# Side-chain preferences of a minibinder modelled against a fungal glutamyl-tRNA synthetase

Target sequence, from the Sordariomycetidae enzyme and possibly a single domain: MTRWLGLREPAASPALQLACRAQHFRRWELPRSSYPMTRAGYLTWRAKQKAQAAAQVAELLSSSADIQPPLPPEEVERVAALVRKEDLKNNDETQALEDVACLVFLDDQFDEFEKKSEIDEEKMVGILRKTWAKMTEKGRELALGMELSERAKALIGKALESENQS

Starting binder, 75 residues: QFDEYLIDLFEELEALEIILEKLAEDSDDPDDDDDIRNVESLYSSVEKELRNSKDAPKVEERSLFEALSEIRNKQ

Modelled complex:
Amino acid sequence: MTRWLGLREPAASPALQLACRAQHFRRWELPRSSYPMTRAGYLTWRAKQKAQAAAQVAELLSSSADIQPPLPPEEVERVAALVRKEDLKNNDETQALEDVACLVFLDDQFDEFEKKSEIDEEKMVGILRKTWAKMTEKGRELALGMELSERAKALIGKALESENQS
Amino acid sequence: QFDEYLIDLFEELEALEIILEKLAEDSDDPDDDDDIRNVESLYSSVEKELRNSKDAPKVEERSLFEALSEIRNKQ
């Protein structure tokens, strides 16, 4: 979230800071169940979800009377583009948002997720490996300095061993 | 208290989205389909709770306006 963004990108632009706060804005309003419960349905849902979130953020920032002075239109579009995660492979700001999402998951949500899920340890290690592979080097350095539970440390340790064997 | 609960739900939804994305990316394994369904069930539960809350849209909107205010106050 914002705290992790401050550590990941201390010089974060205003647009990046807003996009970080809004990156999951209204995503809960488009039900997963309204799309086929297939992988193709999942991919369609994610694409629509990202586009709808960006449009709603742009509308809110453009039209809210509570925002004085108004944001310039180009700033609103920059926030919307970041919320859509445009050019993830080549855009450092979009990569920073992805890092922050992964860091929040590891810091706050991993232990609770493991308790709630019926996913075994081998699969959990696989999920962590894929999460780690998606992070930038800066994101990984922050994750290594994070205060994690002993359980999370053990599973991440197993994930890193598998990555080194590739 | 209620805002804190909603904020926790938003963060849980975010984490579940990350997990679904990872599971769907590497999806040739039939065992992954069961894991995807388990995570989708958890995700749908959180979605439903947020959709049933009349305050969830306002909490999310307030959070964004607070971020903008913080940015402008650093100038």
């Amino acid at each position: 979230m914002t705290r992790w963004l401050g550590l990941r990108e201390p010089a974060a632009s205003p647009a990046l800071q807003l996009a970080c706060r809004a990156q999951h804005f209204r995503r809960w309003e488009l039900p997963r169940s309204s799309y086929p419960m297939t992988r193709a349905g999942y991919l369609t849902w994610r694409a629509k979800q990202k586009a709808q979130a960006a449009a709603q953020v742009a509308e809110l920032l453009s039209s809210s009377a509570d925002i004085q002075p108004p944001l310039p239109p180009e700033e609103v579009e920059r926030v919307a583009a970041l919320v859509r995660k445009e050019d993830l492979k080549n855009n450092d700001e979009t990569q920073a948002l992805e890092d922050v999402a992964c860091l929040v998951f590891l810091d706050d949500q991993f232990d609770e997720f493991e308790k709630k899920s019926e996913i075994d340890e081998e699969k959990m290690v696989g999920i962590l490996r894929k999460t780690w592979a998606k992070m930038t080097e800066k994101g990984r350095e922050l994750a290594l300095g994070m205060e994690l539970s002993e359980r999370a440390k053990a599973l991440i340790g197993k994930a890193l061993e598998s990555e080194n064997q590739s | 208290q209620f805002d804190e609960y909603l904020i926790d739900l938003f963060e849980e939804l975010e984490a579940l989205e990350i997990i679904l994305e990872k599971l769907a990316e590497d999806s040739d394994d039939p065992d992954d389909d069961d894991d995807i369904r388990n995570v989708e069930s958890l995700y749908s539960s959180v979605e439903k709770e947020l959709r049933n809350s009349k305050d969830a849209p306002k909490v999310e909107e307030r959070s964004l306006f607070e971020a903008l205010s913080e940015i402008r106050n650093k100038q």

The site was largely helical. The binder's first helix lay against target Tyr42, Phe105, Phe113 and Ile127, amid several arginines and lysines. Its third helix met a nonpolar patch around target Leu18, Leu60 and Ile67, and all three helices touched target Trp28. All structures and binding effects here were predicted by models, and experiments might show otherwise.

## Glu11Leu/Ile18Val

The Glu11Leu/Ile18Val variant was computed to be level with the starting design. Binder Glu11 had touched target Met1 and sat near the like charge of Asp108. Leucine removed that pairing but only grazed the surface. At binder position 18, valine reached target Ala101 just as isoleucine had. Neither mutation was kept.

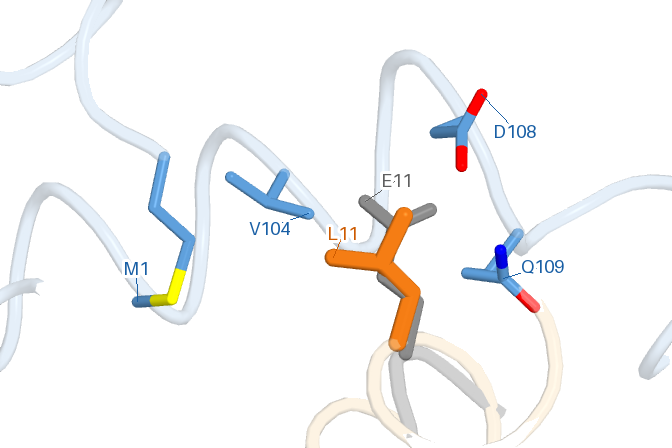
Glu11Leu beside target Met1, Val104, Asp108 and Gln109, with the old side chain gray, the new one orange and target residues blue. The close-ups each come from a single predicted structure, whose polar contacts are dashed; the text counts only contacts that most of the models share.

## Leu23Pro/Leu64Gly

Leu23Pro/Leu64Gly underperformed the starting design by a wide margin in silico. Binder Leu23 had rested on target Ile127, and binder Leu64 on target Leu18, Ala22 and Leu61. The variant could not be placed reliably, so its contacts were unknown. Proline interrupts helical hydrogen bonding, while glycine loosens a helix and offers no side chain to bury. Either could have been responsible.

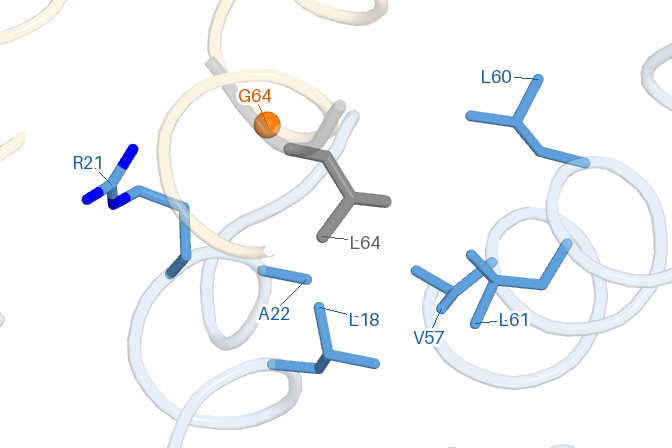
Leu64Gly, overlaid on the earlier pose, near target Leu18, Ala22 and Leu61.

## Glu40Thr/Arg51Met

Glu40Thr/Arg51Met came out even with the starting design in the prediction. In the binder's second helix, Thr40 lost the salt bridge to target Arg32 but still touched Met37. Binder Met51 retained target Trp28 while releasing Pro31. The lost contacts appeared dispensable, although the variant offered no reason to keep it.

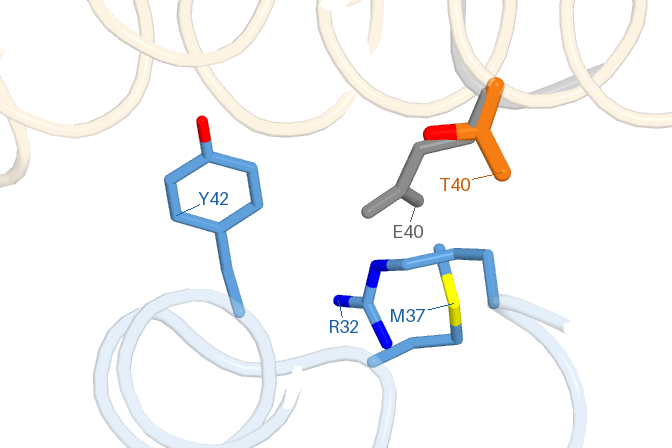
Glu40Thr with target Arg32, Met37 and Tyr42.

## Glu40Ala/Tyr43Met

Glu40Ala/Tyr43Met also left predicted binding about unchanged and was set aside. Binder position 40 again gave up target Arg32 and kept Met37. Methionine at binder position 43 lay against target Trp45, as tyrosine had, but lacked the hydroxyl for the hydrogen bond to Gln49. Nonpolar contact may have sufficed there.

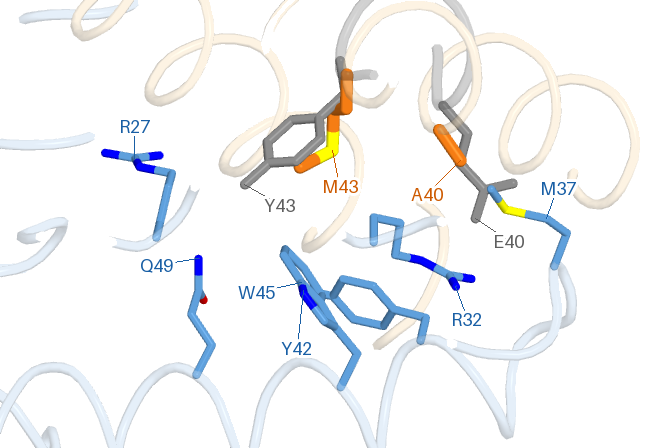
Glu40Ala/Tyr43Met near target Arg32, Met37, Trp45 and Gln49.

## Arg72Trp

Arg72Trp was computed to be neutral. Near the binder's C-terminus, Arg72 had hydrogen-bonded to the backbone of target Gln68 and Pro69. Tryptophan kept the Pro69 bond and spread over target Pro14, Leu18, Ile67, Leu71 and Pro72. The contacts did not explain why this broader coverage brought no gain, and the starting design remained the current lead.

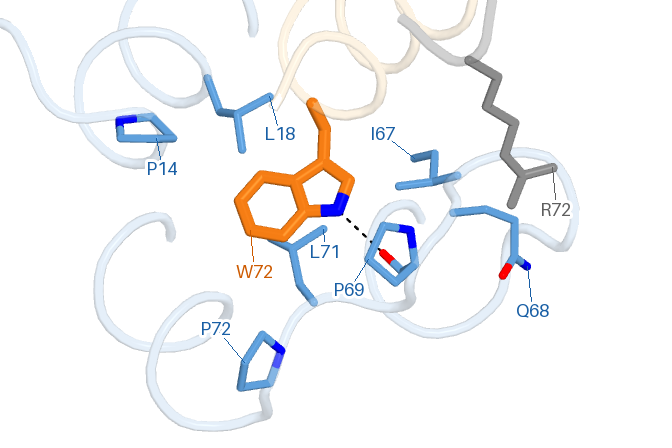
Arg72Trp, with the old binder overlaid on the new pose, among target Pro14, Leu18, Ile67, Pro69 and Leu71.

## Pro57Arg/Phe65Lys

Pro57Arg/Phe65Lys outperformed the starting design in silico and became the current lead. Both mutations lay in the binder's third helix. Arg57 preserved proline's contacts with target Arg26 and Trp28 and added a salt bridge to Glu29, despite the nearby positive charge of Arg26. Lys65 exchanged phenylalanine's contacts with target Leu60, Ser64 and Ile67 for a salt bridge to Asp66. Pairing with acidic loop residues plausibly helped, but the two contributions could not be separated.

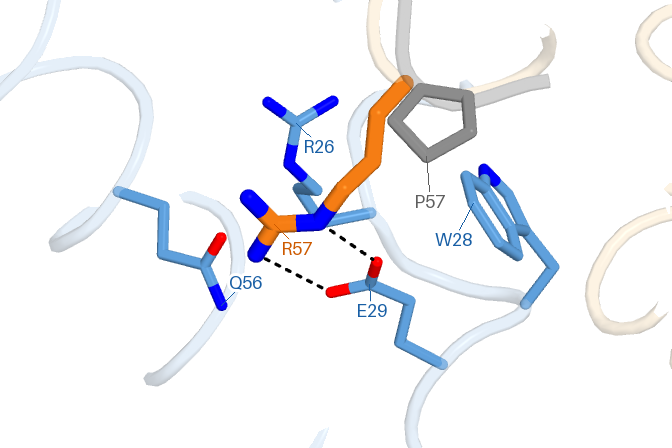
Pro57Arg with target Arg26, Trp28, Glu29 and Gln56.

## Glu25Trp/Glu70Lys

Glu25Trp/Glu70Lys matched the current lead in the prediction and was not adopted. Binder Glu25 and Glu70 had formed salt bridges with target Lys134 and Arg21, respectively. Trp25 instead leaned on target Leu43, while Lys70 found no stable partner. The new nonpolar contact may have offset the losses, or the bridges may have contributed little.

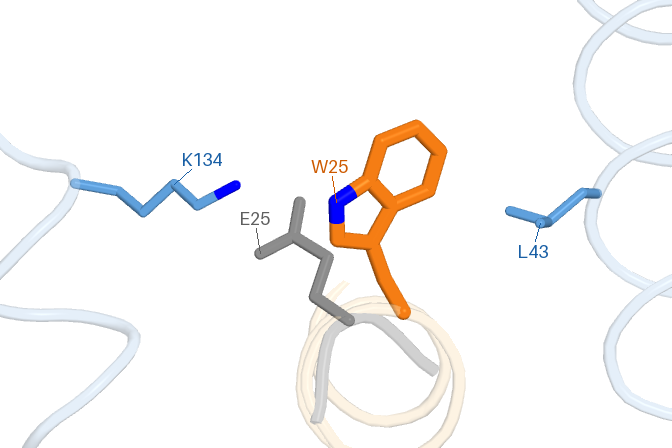
Glu25Trp with target Leu43 and Lys134.

## Glu17Asp/Tyr43Met

No real change was computed for Glu17Asp/Tyr43Met, so the current lead stood. The shorter acid at binder position 17 still bridged target Arg27 and Arg46, and binder Met43 touched target Arg32 and Trp45. Both positions lost their hydrogen bonds to target Gln49, suggesting that these were expendable.

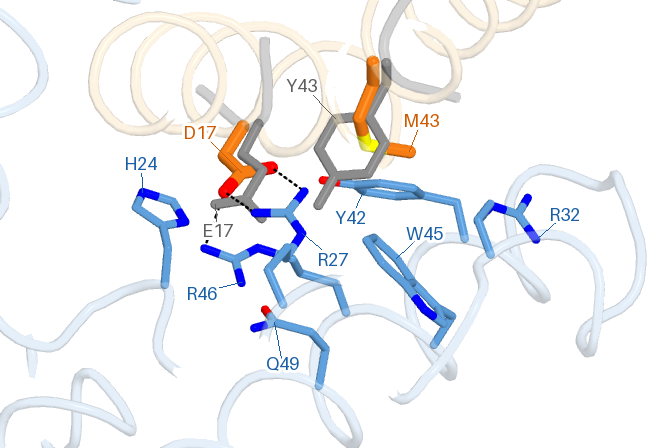
Glu17Asp/Tyr43Met near target Arg27, Arg32, Trp45, Arg46 and Gln49.

## Arg51Glu/Leu68Phe

Arg51Glu/Leu68Phe came out behind the current lead in the prediction. Binder Arg51 had hydrogen-bonded to the backbone of target Trp28 and lain along Glu29 and Pro31, whereas glutamate scarcely reached Trp28. Binder Phe68 kept target Ile67 and Leu71 but traded Leu18 for Gln68. An acid near target Glu29, a poorly fitting ring, or both could have explained the decline.

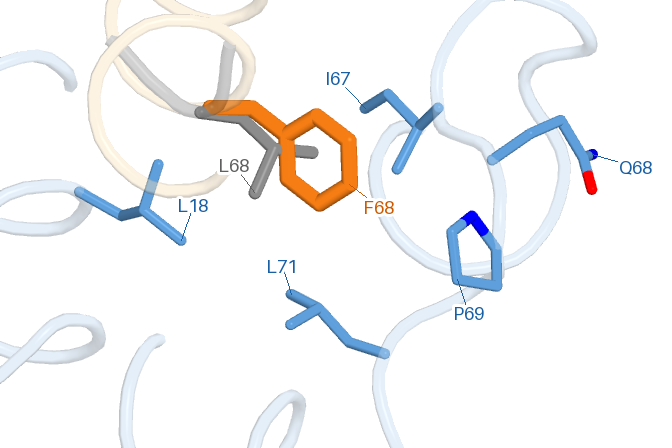
Leu68Phe among target Leu18, Ile67, Gln68, Pro69 and Leu71.

## Leu50Ile

Leu50Ile was computed to be favorable and was carried forward. Both side chains at this position in the binder's second helix touched only target Trp28, so the local contacts did not explain the gain. Farther away, binder Glu21 gained a salt bridge to target Lys85, and binder Glu25 moved from target Lys134 to Tyr42. The different branching may have subtly reseated the binder.

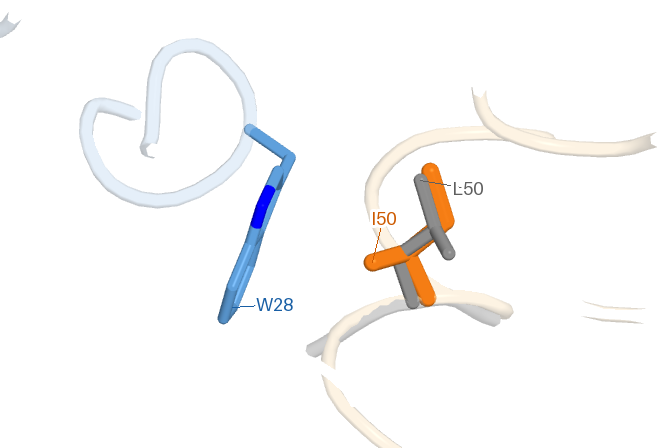
Leu50Ile against target Trp28.

## Glu25Ala

Glu25Ala underperformed the current lead in silico. In that lead, binder Glu25 hydrogen-bonded to target Tyr42, touched Leu43 and formed a salt bridge with Arg46. Alanine lost these contacts and merely brushed target Arg39. Because tryptophan had been tolerated in an earlier paired variant, the position probably needed reach more than charge itself.

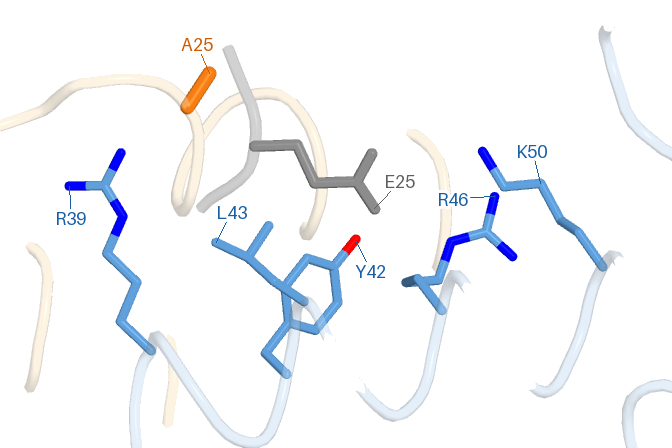
Glu25Ala with target Arg39, Tyr42, Leu43, Arg46 and Lys50.

## Glu14Gly/Glu25Ala

The prediction for Glu14Gly/Glu25Ala was unfavorable relative to the current lead. In the binder's first helix, Gly14 forfeited a salt bridge to target Arg27 and only skimmed His24, while Ala25 again lost target Tyr42, Leu43 and Arg46. Since Glu25Ala had been unfavorable alone, any separate cost of the glycine remained uncertain.

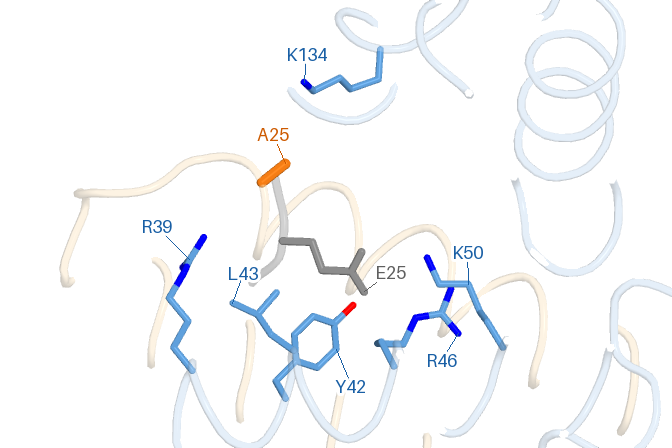
Glu25Ala in the double variant, near target Arg39, Tyr42, Leu43, Arg46 and Lys134.

## Ile18Tyr/Ala24Phe

Ile18Tyr/Ala24Phe came out ahead in the prediction and replaced the current lead. Binder Ile18 had reached only target Ala101, but tyrosine also covered Cys102, Phe105 and Thr131, hydrogen-bonding to the last. Binder Phe24 kept alanine's contact with target Tyr42 and its backbone hydrogen bond to Arg39, and now lay against that arginine too. The rings probably filled space left open along the first helix, although neither was tested alone.

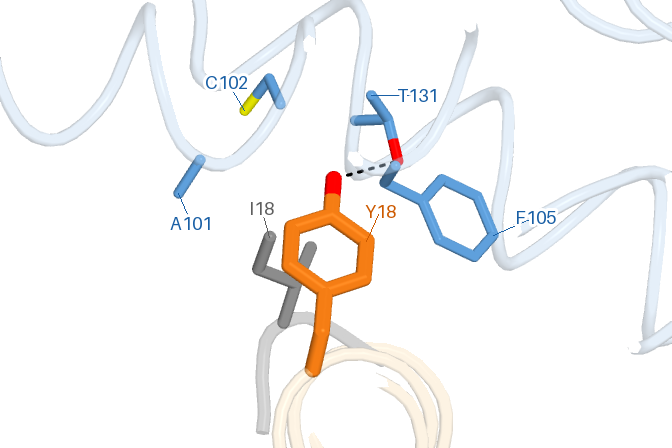
Ile18Tyr with target Ala101, Cys102, Phe105 and Thr131.

## Lys22Arg/Glu40Ile

In silico, Lys22Arg/Glu40Ile underperformed the current lead. Binder Arg22 retained lysine's contacts with target Ile127 and Lys130 and gained a salt bridge to Glu98, but it also pressed against the positively charged Lys134. Binder Ile40 replaced the salt bridge to target Arg32 with nonpolar contact at Arg32 and Met37. Earlier variants had tolerated losing that bridge, so crowding at either position was a more plausible, though unproven, explanation.

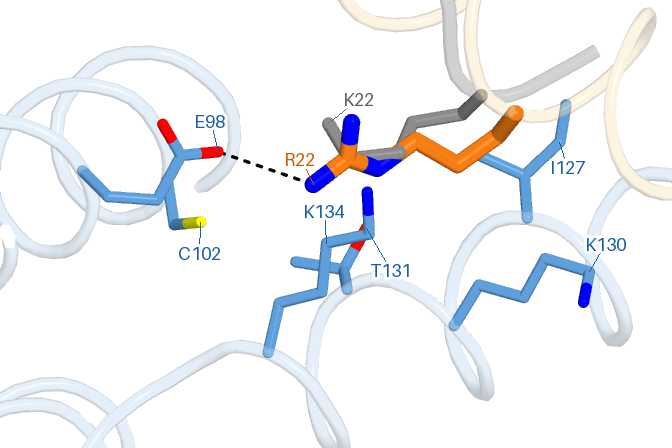
Lys22Arg among target Glu98, Ile127, Lys130, Thr131 and Lys134.

## Lys22Glu/Glu47Arg

Lys22Glu/Glu47Arg was computed to be unfavorable against the same lead. Binder Glu22 removed the like-charge pairing with target Lys134 and hydrogen-bonded to Thr131, but lost Ile127. Binder Arg47 stayed on target Trp28 and Pro31, moving its hydrogen bond from the backbone of Arg32 to that of Trp28. Binder Tyr18 also lost target Ala101. The reversals may have disturbed neighboring contacts, but neither could be blamed individually.

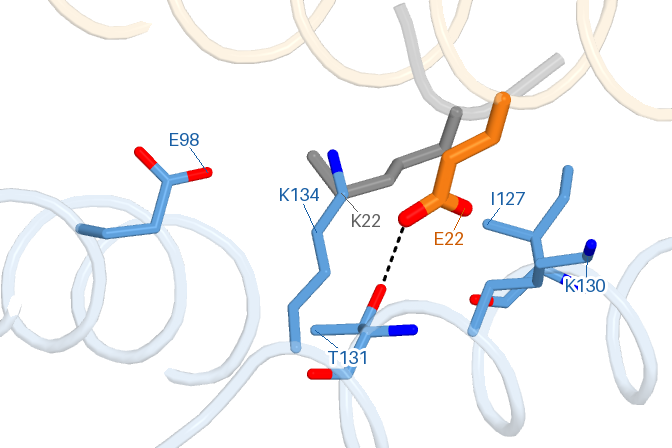
Lys22Glu among target Glu98, Ile127, Lys130, Thr131 and Lys134.

## The final design

The best design carried Ile18Tyr/Ala24Phe/Leu50Ile/Pro57Arg/Phe65Lys. It came out far ahead of the starting design in the prediction, and its interface was modelled with confidence.

Final binder sequence: QFDEYLIDLFEELEALEYILEKLFEDSDDPDDDDDIRNVESLYSSVEKEIRNSKDARKVEERSLKEALSEIRNKQ

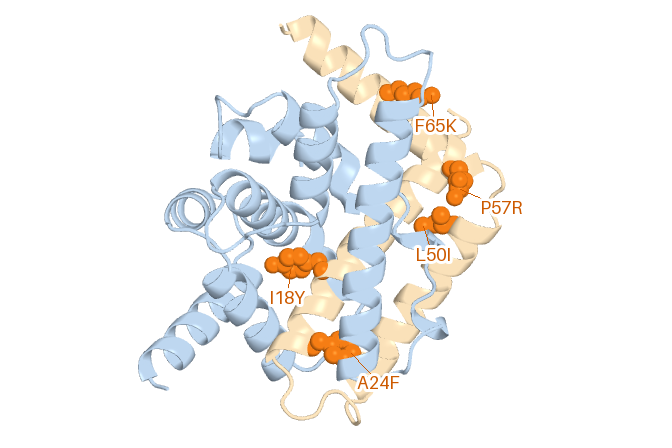
The final complex, with the target pale blue, the binder pale orange and side chains differing from the start as orange spheres.

## What the target asked of a binder

The predictions favored a nonpolar core distributed over three helices. Binder Phe10, Leu13, Ile50 and Ala56 gathered around target Trp28, with isoleucine preferred to leucine at position 50. Binder Leu64, Leu68 and Ile71 covered the patch around target Leu18. Along the binder's first helix, aromatic residues at 18 and 24 were favored as a pair, facing target Phe105 and Tyr42, respectively.

Around this core, the predictions favored charges matched to their local partners. Binder Arg57 and Lys65, introduced together, met target Glu29 and Asp66. Either acid at binder position 17 served target Arg27 and Arg46, and binder position 25 appeared to need a long side chain. Binder positions 11, 40, 43, 70 and 72 tolerated some substitutions without computed gain.

The clearest single change to avoid was alanine at binder position 25. Proline at 23 with glycine at 64 was strongly disfavored, and the predictions also went against Arg51Glu/Leu68Phe and both paired replacements of binder Lys22. An added salt bridge or a wider contact patch did not by itself ensure better predicted binding.